The target is the D-alanyl carrier protein of Staphylococcus aureus.

Target sequence: MEFREQVLNLLAEVAENDIVKENPDVEIFEEGIIDSFQTVGLLLEIQNKLDIEVSIMDFDRDEWATPNKIVEALEELR

Starting antibody Fv (heavy and light residues are marked H: and L:, target residues have no prefix, and each chain is numbered sequentially): VH: QVQLVQSGAEVKKPGSSVKVSCKASGGTFTNYYIHWVRQAPGQGLEWIGRIILKTGTTNYNQKFKGRATITADKSTSTAYMELSSLRSEDTAVYYCAREDFLETQAFDYWGQGTLVTVSS VL: QIQLTQSPSSLSASVGDRVTITCSASSSDVLLYWYQQKPGKAPKAWIYYTSNLQSGVPSRFSGSGSGTDYTLTISSLQPEDFATYYCQQIGGYTATFGGGTKVEIK

Computed backbone of the complex, before any changes:
């Protein structure tokens, strides 16, 4: 599976919402698709499934505003 | 500048309900996550629940599920918290607070608090 | 529901003392915050993400910890630091506060 698809699948699972795959430019935090209670779970899933450790300080909701931006950010961290 | 202004103090009898309002101003309404927190006299802070103003999504402390109802009116940028079946133990200052969801997730702005007194 | 246990519940210290407050979480899956509250006032956000000072917070304050064990430290206590300090977590579909630590200045 391509890395981009792995990331989009992970985001859809965390959000419990396939919109992240259907529109990977959706504003996931501003639209409430992933909310504050899901932040720790998101970072843990990224580490567990993608083997990428993301510090909470590196988690920038403006830089990570859409699924496509998250793919780009994780590409740089892998 | 973000401000949260709450409704005034209330005196209630046991078994009744109270509805506290929290009007937000300044800043972007769609980014408001509003939490309700109470503090009984001489006691600590107790989280009641949250509403995401943009979507209407709510989450509650299980202790208050069934008694607390959090709502919002987008047209007036106002959140509400209603607590039913009041008991003397519900006497407290009730705060609303904004979560800075897009940055730190800290509760960075708080209302002035609303004293609710439950007595016979 | 994740529980936070603060210790001590209160302490008295002199100006210039080093003060340490602890917060233990029942789960390691938390974002940990600290708040300062003075009598008759709403709490103020103080430390976010364990160790980052909110704007305007004096550098004598620091936070640390990981997993389930967290601390707030005041390196040299000042008269304006008397207050109650609360830890808070966000996670597991709740936001939970610790019981608070009242810091009194001798």
């Amino acid at each position: 599976m391509e890395f981009r698809e792995q990331v989009l699948n992970l985001l859809a699972e965390v959000a419990e919402n396939d919109i992240v795959k259907e529109n990977p430019d959706v504003e996931i935090f501003e639209e409430g698709i992933i909310d504050s209670f899901q932040t720790v779970g998101l970072l843990l899933e990224i580490q567990n499934k993608l083997d990428i450790e993301v510090s909470i300080m590196d988690f920038d909701r403006d830089e990570w505003a859409t699924p496509n931006k998250i793919v780009e950010a994780l590409e740089e961290l892998r | 500048q973000v401000q949260l202004v709450q409704s005034g103090a209330e005196v209630k009898k046991p078994g009744s309900s109270v509805k506290v309002s929290c009007k937000a101003s300044g800043g972007t309404f769609t980014n408001y996550y509003i939490h309700w927190v109470r503090q009984a006299p001489g006691q600590g802070l107790e989280w009641i629940g949250r509403i995401i103003l943009k979507t209407g999504t709510t989450n509650y402390n299980q202790k208050f599920k069934g008694r607390a109802t959090i709502t919002a009116d987008k047209s007036t940028s106002t959140a509400y918290m209603e607590l039913s079946s009041l008991r003397s133990e519900d006497t407290a200052v009730y705060y609303c607070a904004r979560e800075d969801f897009l940055e730190t997730q800290a509760f960075d702005y708080w209302g002035q608090g609303t004293l609710v007194t439950v007595s016979s | 529901q994740i529980q936070l246990t603060q210790s001590p519940s209160s302490l008295s210290a002199s100006v210039g003392d080093r003060v340490t407050i602890t917060c233990s979480a029942s789960s390691s899956d938390v974002l940990l915050y600290w708040y300062q509250q003075k009598p008759g006032k709403a709490p103020k956000a103080w430390i976010y993400y364990t160790s980052n000072l909110q704007s305007g917070v004096p550098s004598r304050f620091s936070g640390s910890g990981s997993g389930t064990d967290y601390t707030l430290t005041i390196s040299s206590l000042q008269p304006e630091d008397f207050a109650t300090y609360y830890c808070q977590q966000i996670g597991g579909y709740t936001a939970t506060f610790g019981g608070g630590t009242k810091v009194e200045i001798k």

All structures and binding outcomes here come from computation, and none has been measured.

## Variant 1: H:105 and L:91

What does H:Q105F + L:G91S do to the starting design, our first parent?

Prediction: The pair is computed to be roughly neutral, so the parent stays. H:Q105 hydrogen-bonds to T39, R61 and the S36 backbone. Phenylalanine cannot make those bonds and instead lies against S36, T39 and V40, which may compensate. L:S91 finds no steady contact, and the salt bridge from H:K54 to E31 is lost.

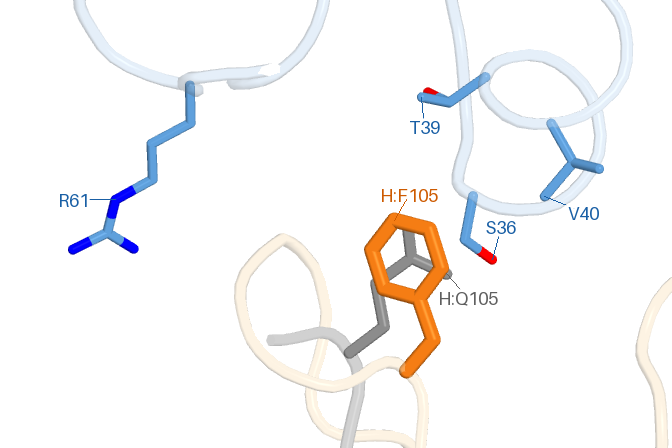
H:Q105F beside S36, T39, V40 and R61, with the old side chain gray, the new one orange and target residues blue. The close-ups each come from a single predicted structure, whose polar contacts are dashed; the description keeps to bonds found in a majority of the models.

## Variant 2: Around F37

How does the aromatic pair H:N59F + L:G92W fare?

Prediction: It is predicted to impair binding severely. In the parent, H:N59 rests against F37 and L:G92 grazes the same ring. The variant cannot be placed reliably on the target, so crowding around F37 is only a possible explanation.

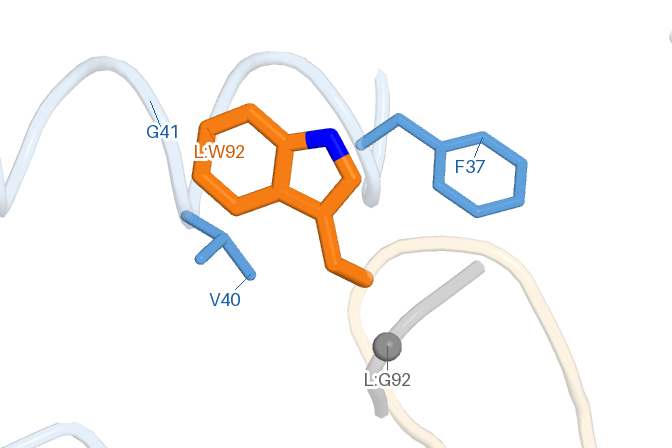
L:G92W with F37, V40 and G41, the parent overlaid on the variant.

## Variant 3: Two leucines

What happens with H:L102Y + L:L31Q?

Prediction: Computed binding is about the same, and the parent is kept. H:102 moves its contact from R61 to D62. L:Q31 keeps the leucine's contacts with V40 and I56 but misses T39. Nearby, H:Q105 lets go of S36 and T39, while L:I90 picks up S36.

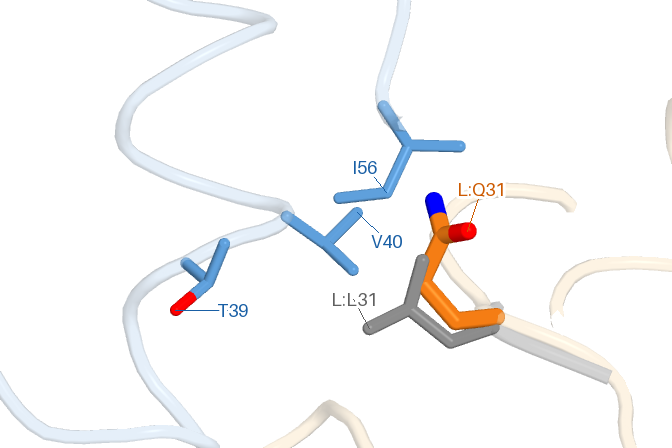
L:L31Q alongside T39, V40 and I56.

## Variant 4: H:102 and L:91

What about the same tyrosine in H:L102Y + L:G91I?

Prediction: This pairing is computed to be unfavorable. The parent's H:L102 leans on R61 and L:G91 just reaches F37, but the new contacts are uncertain. Since variant 3 tolerates the tyrosine, suspicion falls on isoleucine, which may be too bulky for the glycine's place in the loop.

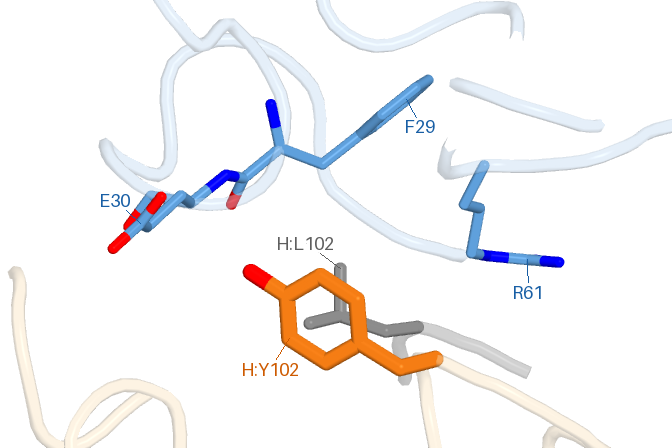
H:L102Y with F29, E30 and R61.

## Variant 5: Smaller side chains in CDR-H3

Where does H:F101V + H:L102G + L:D29V + L:G91S lead?

Prediction: Together they are predicted to impair binding. In the parent, H:F101 covers F29, S36 and R61, H:L102 also meets R61, and the two light-chain residues hardly engage. No dependable model of the new complex emerges. Shrinking both heavy-chain neighbors may remove too much nonpolar surface or loosen the loop.

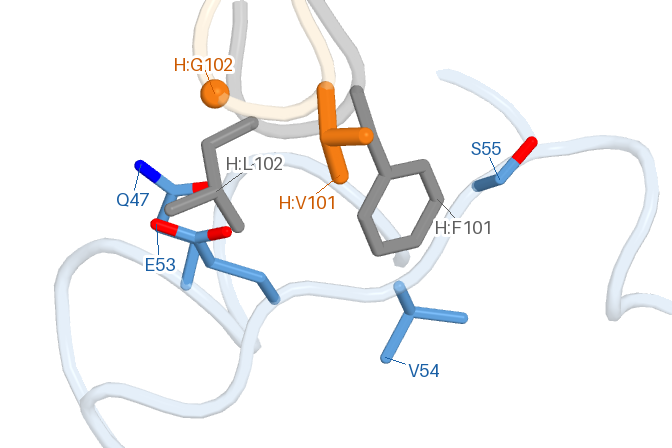
H:F101V + H:L102G with Q47, E53, V54 and S55, the parent overlaid.

## Variant 6: Across the heavy-chain loops

How does binding respond to H:Y33S + H:K54R + H:T55R + H:L102D?

Prediction: The set is computed to be strongly unfavorable. It replaces a ring lying on D35 and S36, a lysine paired with E31, a threonine skimming E31 and a leucine against R61. Arginines might seem suited to this acidic surface, but the variant's position is unresolved and no single mutation can be blamed.

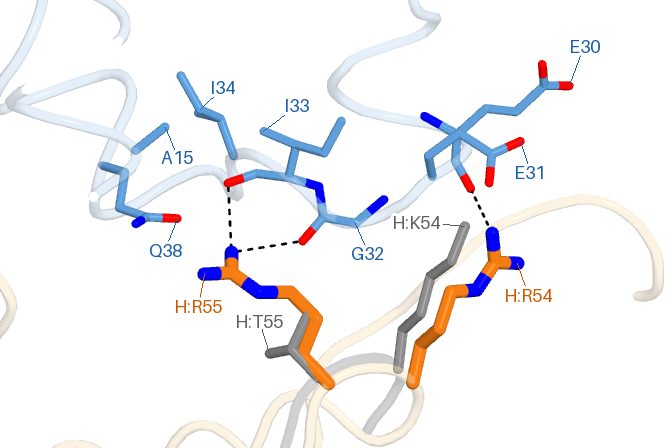
H:K54R + H:T55R with target residues including E30, E31 and G32, the parent overlaid.

## Variant 7: Moving tyrosines

What comes of H:K54Y + H:L102Y + L:Y49M + L:N52Y?

Prediction: The combination is predicted to impair binding, though with some doubt. H:Y54 has no charge to pair with E31, and H:102 again shifts from R61 to D62. L:M49 holds I56 but loses M57, which L:52 still touches. H:N31 gains hydrogen bonds to the F29 and E30 backbones, perhaps too little to offset H:F101 leaving F29 and H:Q105 leaving S36.

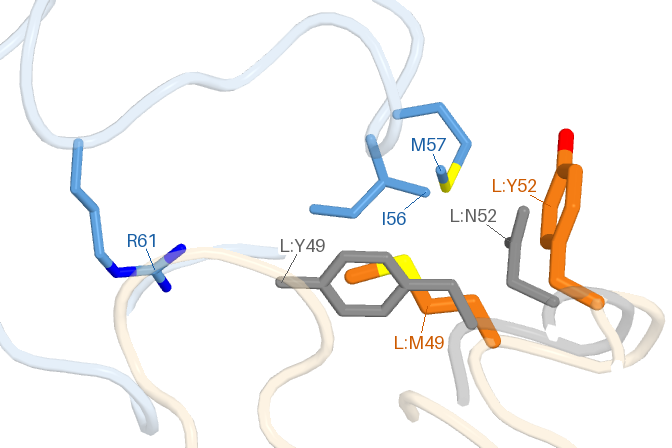
L:Y49M + L:N52Y beside I56, M57 and R61.

## Variant 8: Valine and proline

What is the effect of H:F101V + L:T94P?

Prediction: The pair is predicted to improve binding greatly and becomes the parent. Valine gives up the ring's packing against S36 and R61 but keeps F29 and the backbone hydrogen bond to R61. L:P94, like the threonine, only brushes F37. Elsewhere, H:I52 gains E31 and G32 and H:L102 gains E30, although the H:K54 salt bridge to E31 goes.

The smaller side chain may let the heavy chain settle closer, or proline may stiffen CDR-L3. Neither is tested alone, and variant 5 shows that the valine is no guarantee.

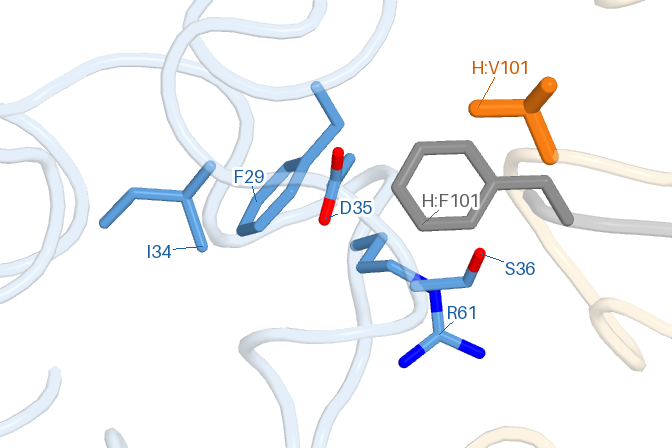
H:F101V among F29, I34, D35, S36 and R61.

## Variant 9: Two neighbors of R61

How does the new parent take H:Q105Y + L:Y49V?

Prediction: The change is computed to be highly unfavorable. In this parent, H:Q105 lies against S36 and R61 and hydrogen-bonds to T39, while L:Y49 spans I56 and M57 and hydrogen-bonds to R61. The new arrangement is uncertain, but valine lacks tyrosine's reach and hydroxyl, and a ring at H:105 may fit poorly.

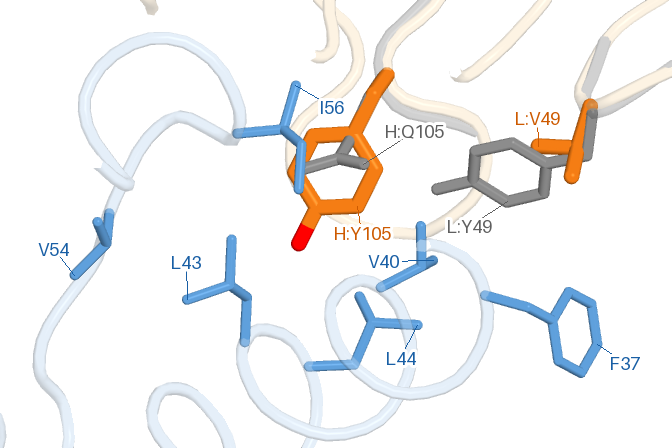
H:Q105Y + L:Y49V with target residues including V40, L43 and I56, the parent overlaid.

## Variant 10: Three loops at once

What follows from H:T55N + H:E103G + H:Q105F + L:G91S?

Prediction: These are predicted to impair binding sharply. The parent uses H:T55 against E31, the H:E103 backbone to bond with R61, and H:Q105 to bond with T39, while L:G91 is peripheral. Without a trustworthy structure for the variant, contacts cannot tell us which change matters.

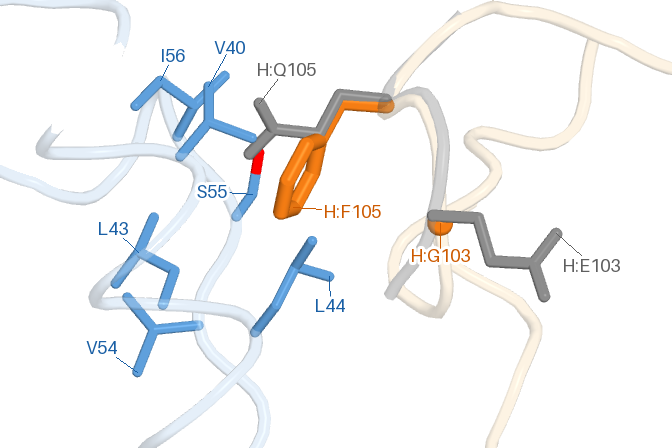
H:E103G + H:Q105F with target residues including V40, L44 and I56, the parent overlaid.

## Variant 11: Both CDR3 loops

And the related set H:E103G + H:Q105F + L:I90L + L:G91S?

Prediction: It is computed to be unfavorable. H:G103 preserves the backbone bond to R61, and both light-chain positions keep their contacts. H:F105 spreads over F29, S36, T39 and R61 but cannot hydrogen-bond to T39. H:V101 also loses its bond to R61 and H:L102 its packing there, suggesting that the ring disturbs the loop.

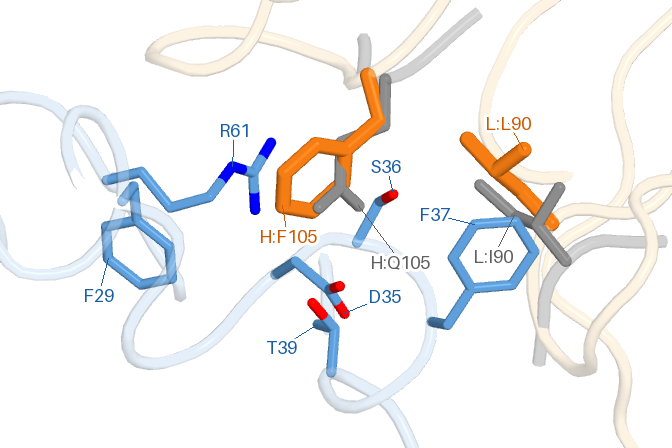
H:Q105F + L:I90L with F29, D35, S36, F37, T39 and R61.

## Variant 12: Serine, glycine, leucine, asparagine

How does H:N31S + H:E103G + L:I90L + L:Y93N compare with the parent?

Prediction: It is computed to be favorable, and all four mutations carry forward. H:E103 sits near the like-charged D62, so glycine may relieve repulsion while keeping the backbone bond to R61. H:S31 still only grazes E30, L:L90 eases away from S36 and F37, and L:N93 retains F37.

The credit cannot be assigned to one mutation. Variant 11 shares H:E103G + L:I90L, which suggests that its trouble lies in H:Q105F or L:G91S.

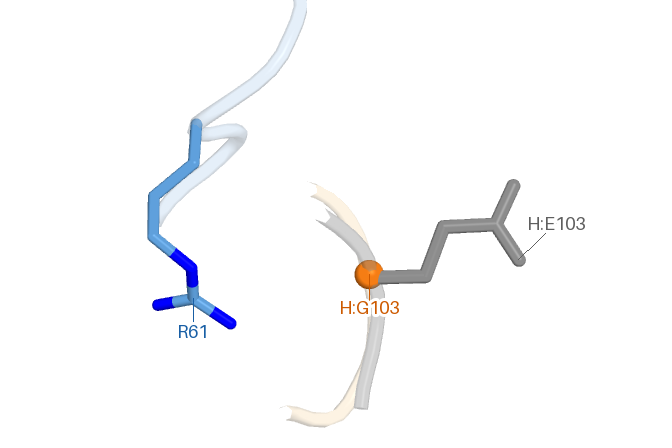
H:E103G next to R61.

## Variant 13: H:55 and H:105

What does H:T55N + H:Q105F do in this background?

Prediction: It is predicted to impair binding substantially. H:N55 swaps packing against E31 for a hydrogen bond to its backbone. H:F105 touches F29 and S36 but gives up T39 and R61, while H:V101 loses both F29 and its bond to R61. The ring may be competing with the valine for F29.

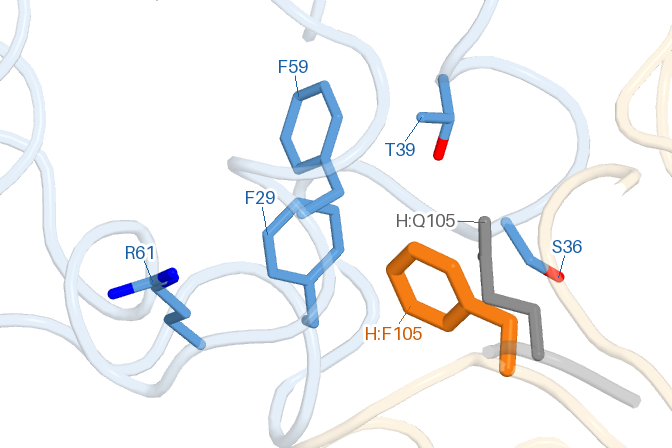
H:Q105F among F29, S36, T39, F59 and R61.

## Variant 14: Charge and nonpolar surface

What is the result of H:G103R + H:Q105F + L:D29V + L:N93M?

Prediction: The outcome is computed to be very unfavorable. Arginine could in principle pair with D62, yet H:R103 scarcely reaches it and loses glycine's backbone bond to R61. H:F105 drops the T39 bond, L:V29 loses a faint contact with V40 and L44, and L:M93 stays on F37. The missing hydrogen bonds may outweigh a restored salt bridge from H:K54 to E31.

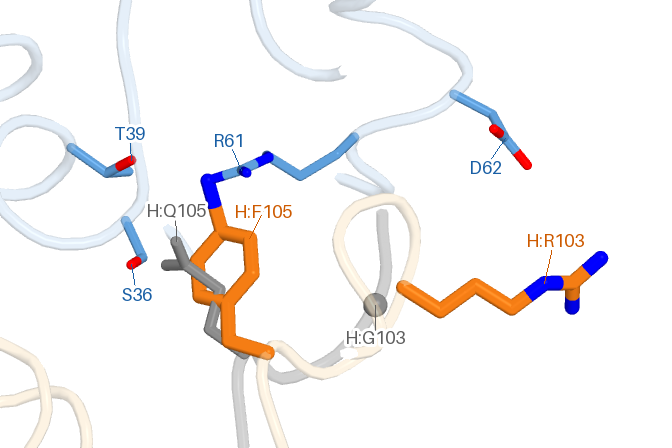
H:G103R + H:Q105F beside S36, T39, R61 and D62.

## Variant 15: Position 52 in each chain

How does H:I52K + L:N52W turn out?

Prediction: The two are predicted to impair binding heavily. The parent's H:I52 nestles against E31 and G32, and L:N52 against M57. The variant has no clear placement, so we can only infer that a partly buried charge or an oversized ring may be responsible.

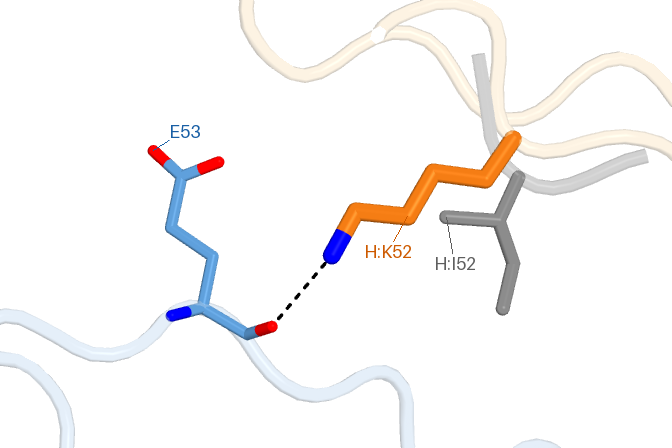
H:I52K with E53, the parent overlaid.

## Variant 16: Two charged positions

What happens with H:R50H + L:D29E?

Prediction: This pair is predicted to improve binding and becomes the parent. Histidine gives up the salt bridge to D35 and only skims S36 and F37, while the longer L:E29 turns a glancing contact with L44 into packing. H:L102 moves from R61 to F29 and forms a backbone-to-backbone hydrogen bond with D62. H:Q105 regains its bond to the S36 backbone, though H:G103 loses its bond to R61. This resettling may more than repay the salt bridge.

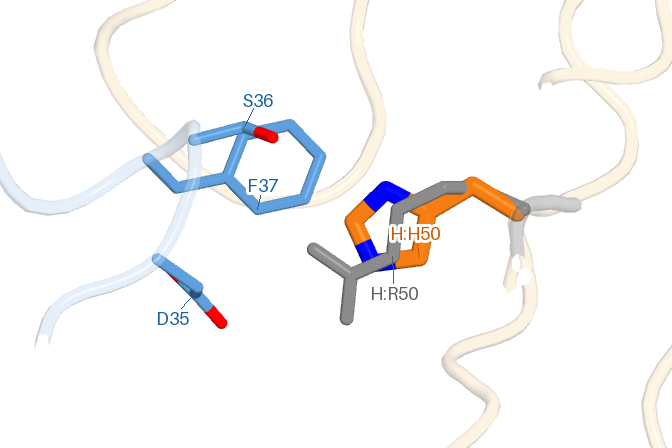
H:R50H near D35, S36 and F37.

## Variant 17: Neighbors in CDR-L3

What does L:G92S + L:N93M do?

Prediction: It is computed to be about neutral, so the parent stays. As before, L:92 brushes F37 and L:93 rests against it. The bond from H:L102 to D62 and the contact between L:L31 and V40 disappear with little apparent net cost.

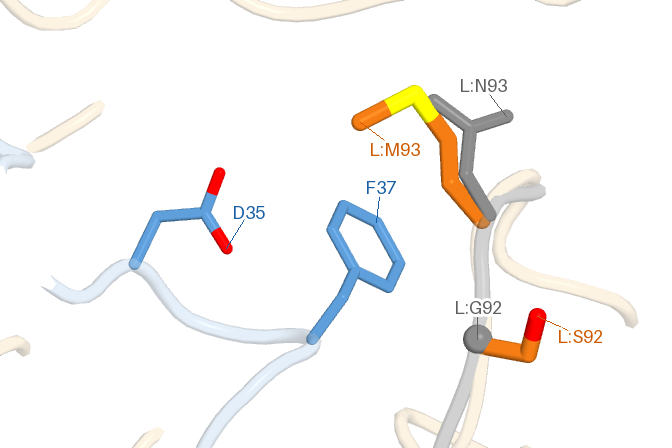
L:G92S + L:N93M beside D35 and F37.

## What this target wants

The best design is variant 16, which is predicted to bind far better than the start. It carries H:N31S + H:R50H + H:F101V + H:E103G + L:D29E + L:I90L + L:Y93N + L:T94P.

Final sequence: VH: QVQLVQSGAEVKKPGSSVKVSCKASGGTFTSYYIHWVRQAPGQGLEWIGHIILKTGTTNYNQKFKGRATITADKSTSTAYMELSSLRSEDTAVYYCAREDVLGTQAFDYWGQGTLVTVSS VL: QIQLTQSPSSLSASVGDRVTITCSASSSEVLLYWYQQKPGKAPKAWIYYTSNLQSGVPSRFSGSGSGTDYTLTISSLQPEDFATYYCQQLGGNPATFGGGTKVEIK

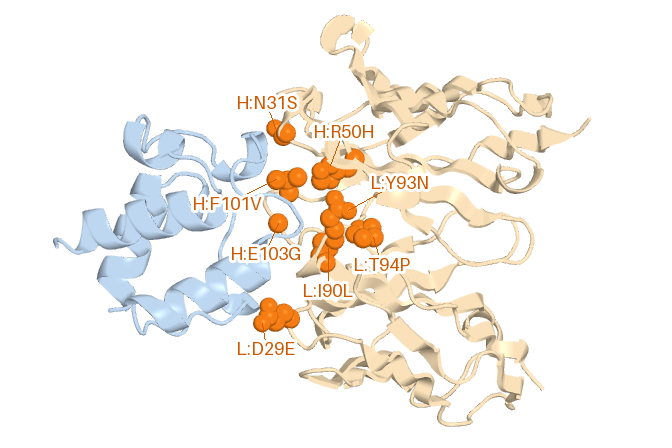
The final complex, with the target pale blue, the binder pale orange and the side chains that differ from the start as orange spheres.

Every variant combines mutations, so preferences at single positions are inferences. Along F29 to G32, the predictions favor modest aliphatic side chains at H:I52, H:V101 and H:L102, supported by H:T55. Polar contacts surround them: H:S31 hydrogen-bonds to E30, H:Y33 bonds to the F29 backbone, and H:K54 forms a salt bridge with E30.

In the center, they favor hydrogen-bonding side chains, with H:E99 meeting S36 and H:Q105 linking S36, T39 and R61. The CDR-H3 backbone holds R61 and D62, and glycine at H:103 keeps a negative charge away from D62.

The nonpolar surface calls for packing partners. H:W47, L:L90 and L:N93 surround F37, which tyrosine or methionine at L:93 can also reach. L:L31 covers V40 and I56, L:Y49 and L:N52 meet M57, and L:E29 extends to L44.

The predictions argue against an aromatic ring at H:105, which is tolerated in the starting background but appears only in unfavorable variants afterward. They also discourage bulk at L:91 or L:92, and sets that strip the ring from H:Y33 or L:Y49. Although the target is acidic, they do not reward the variants that add lysine or arginine, and they appear to favor close fit and backbone hydrogen bonds over keeping any particular salt bridge.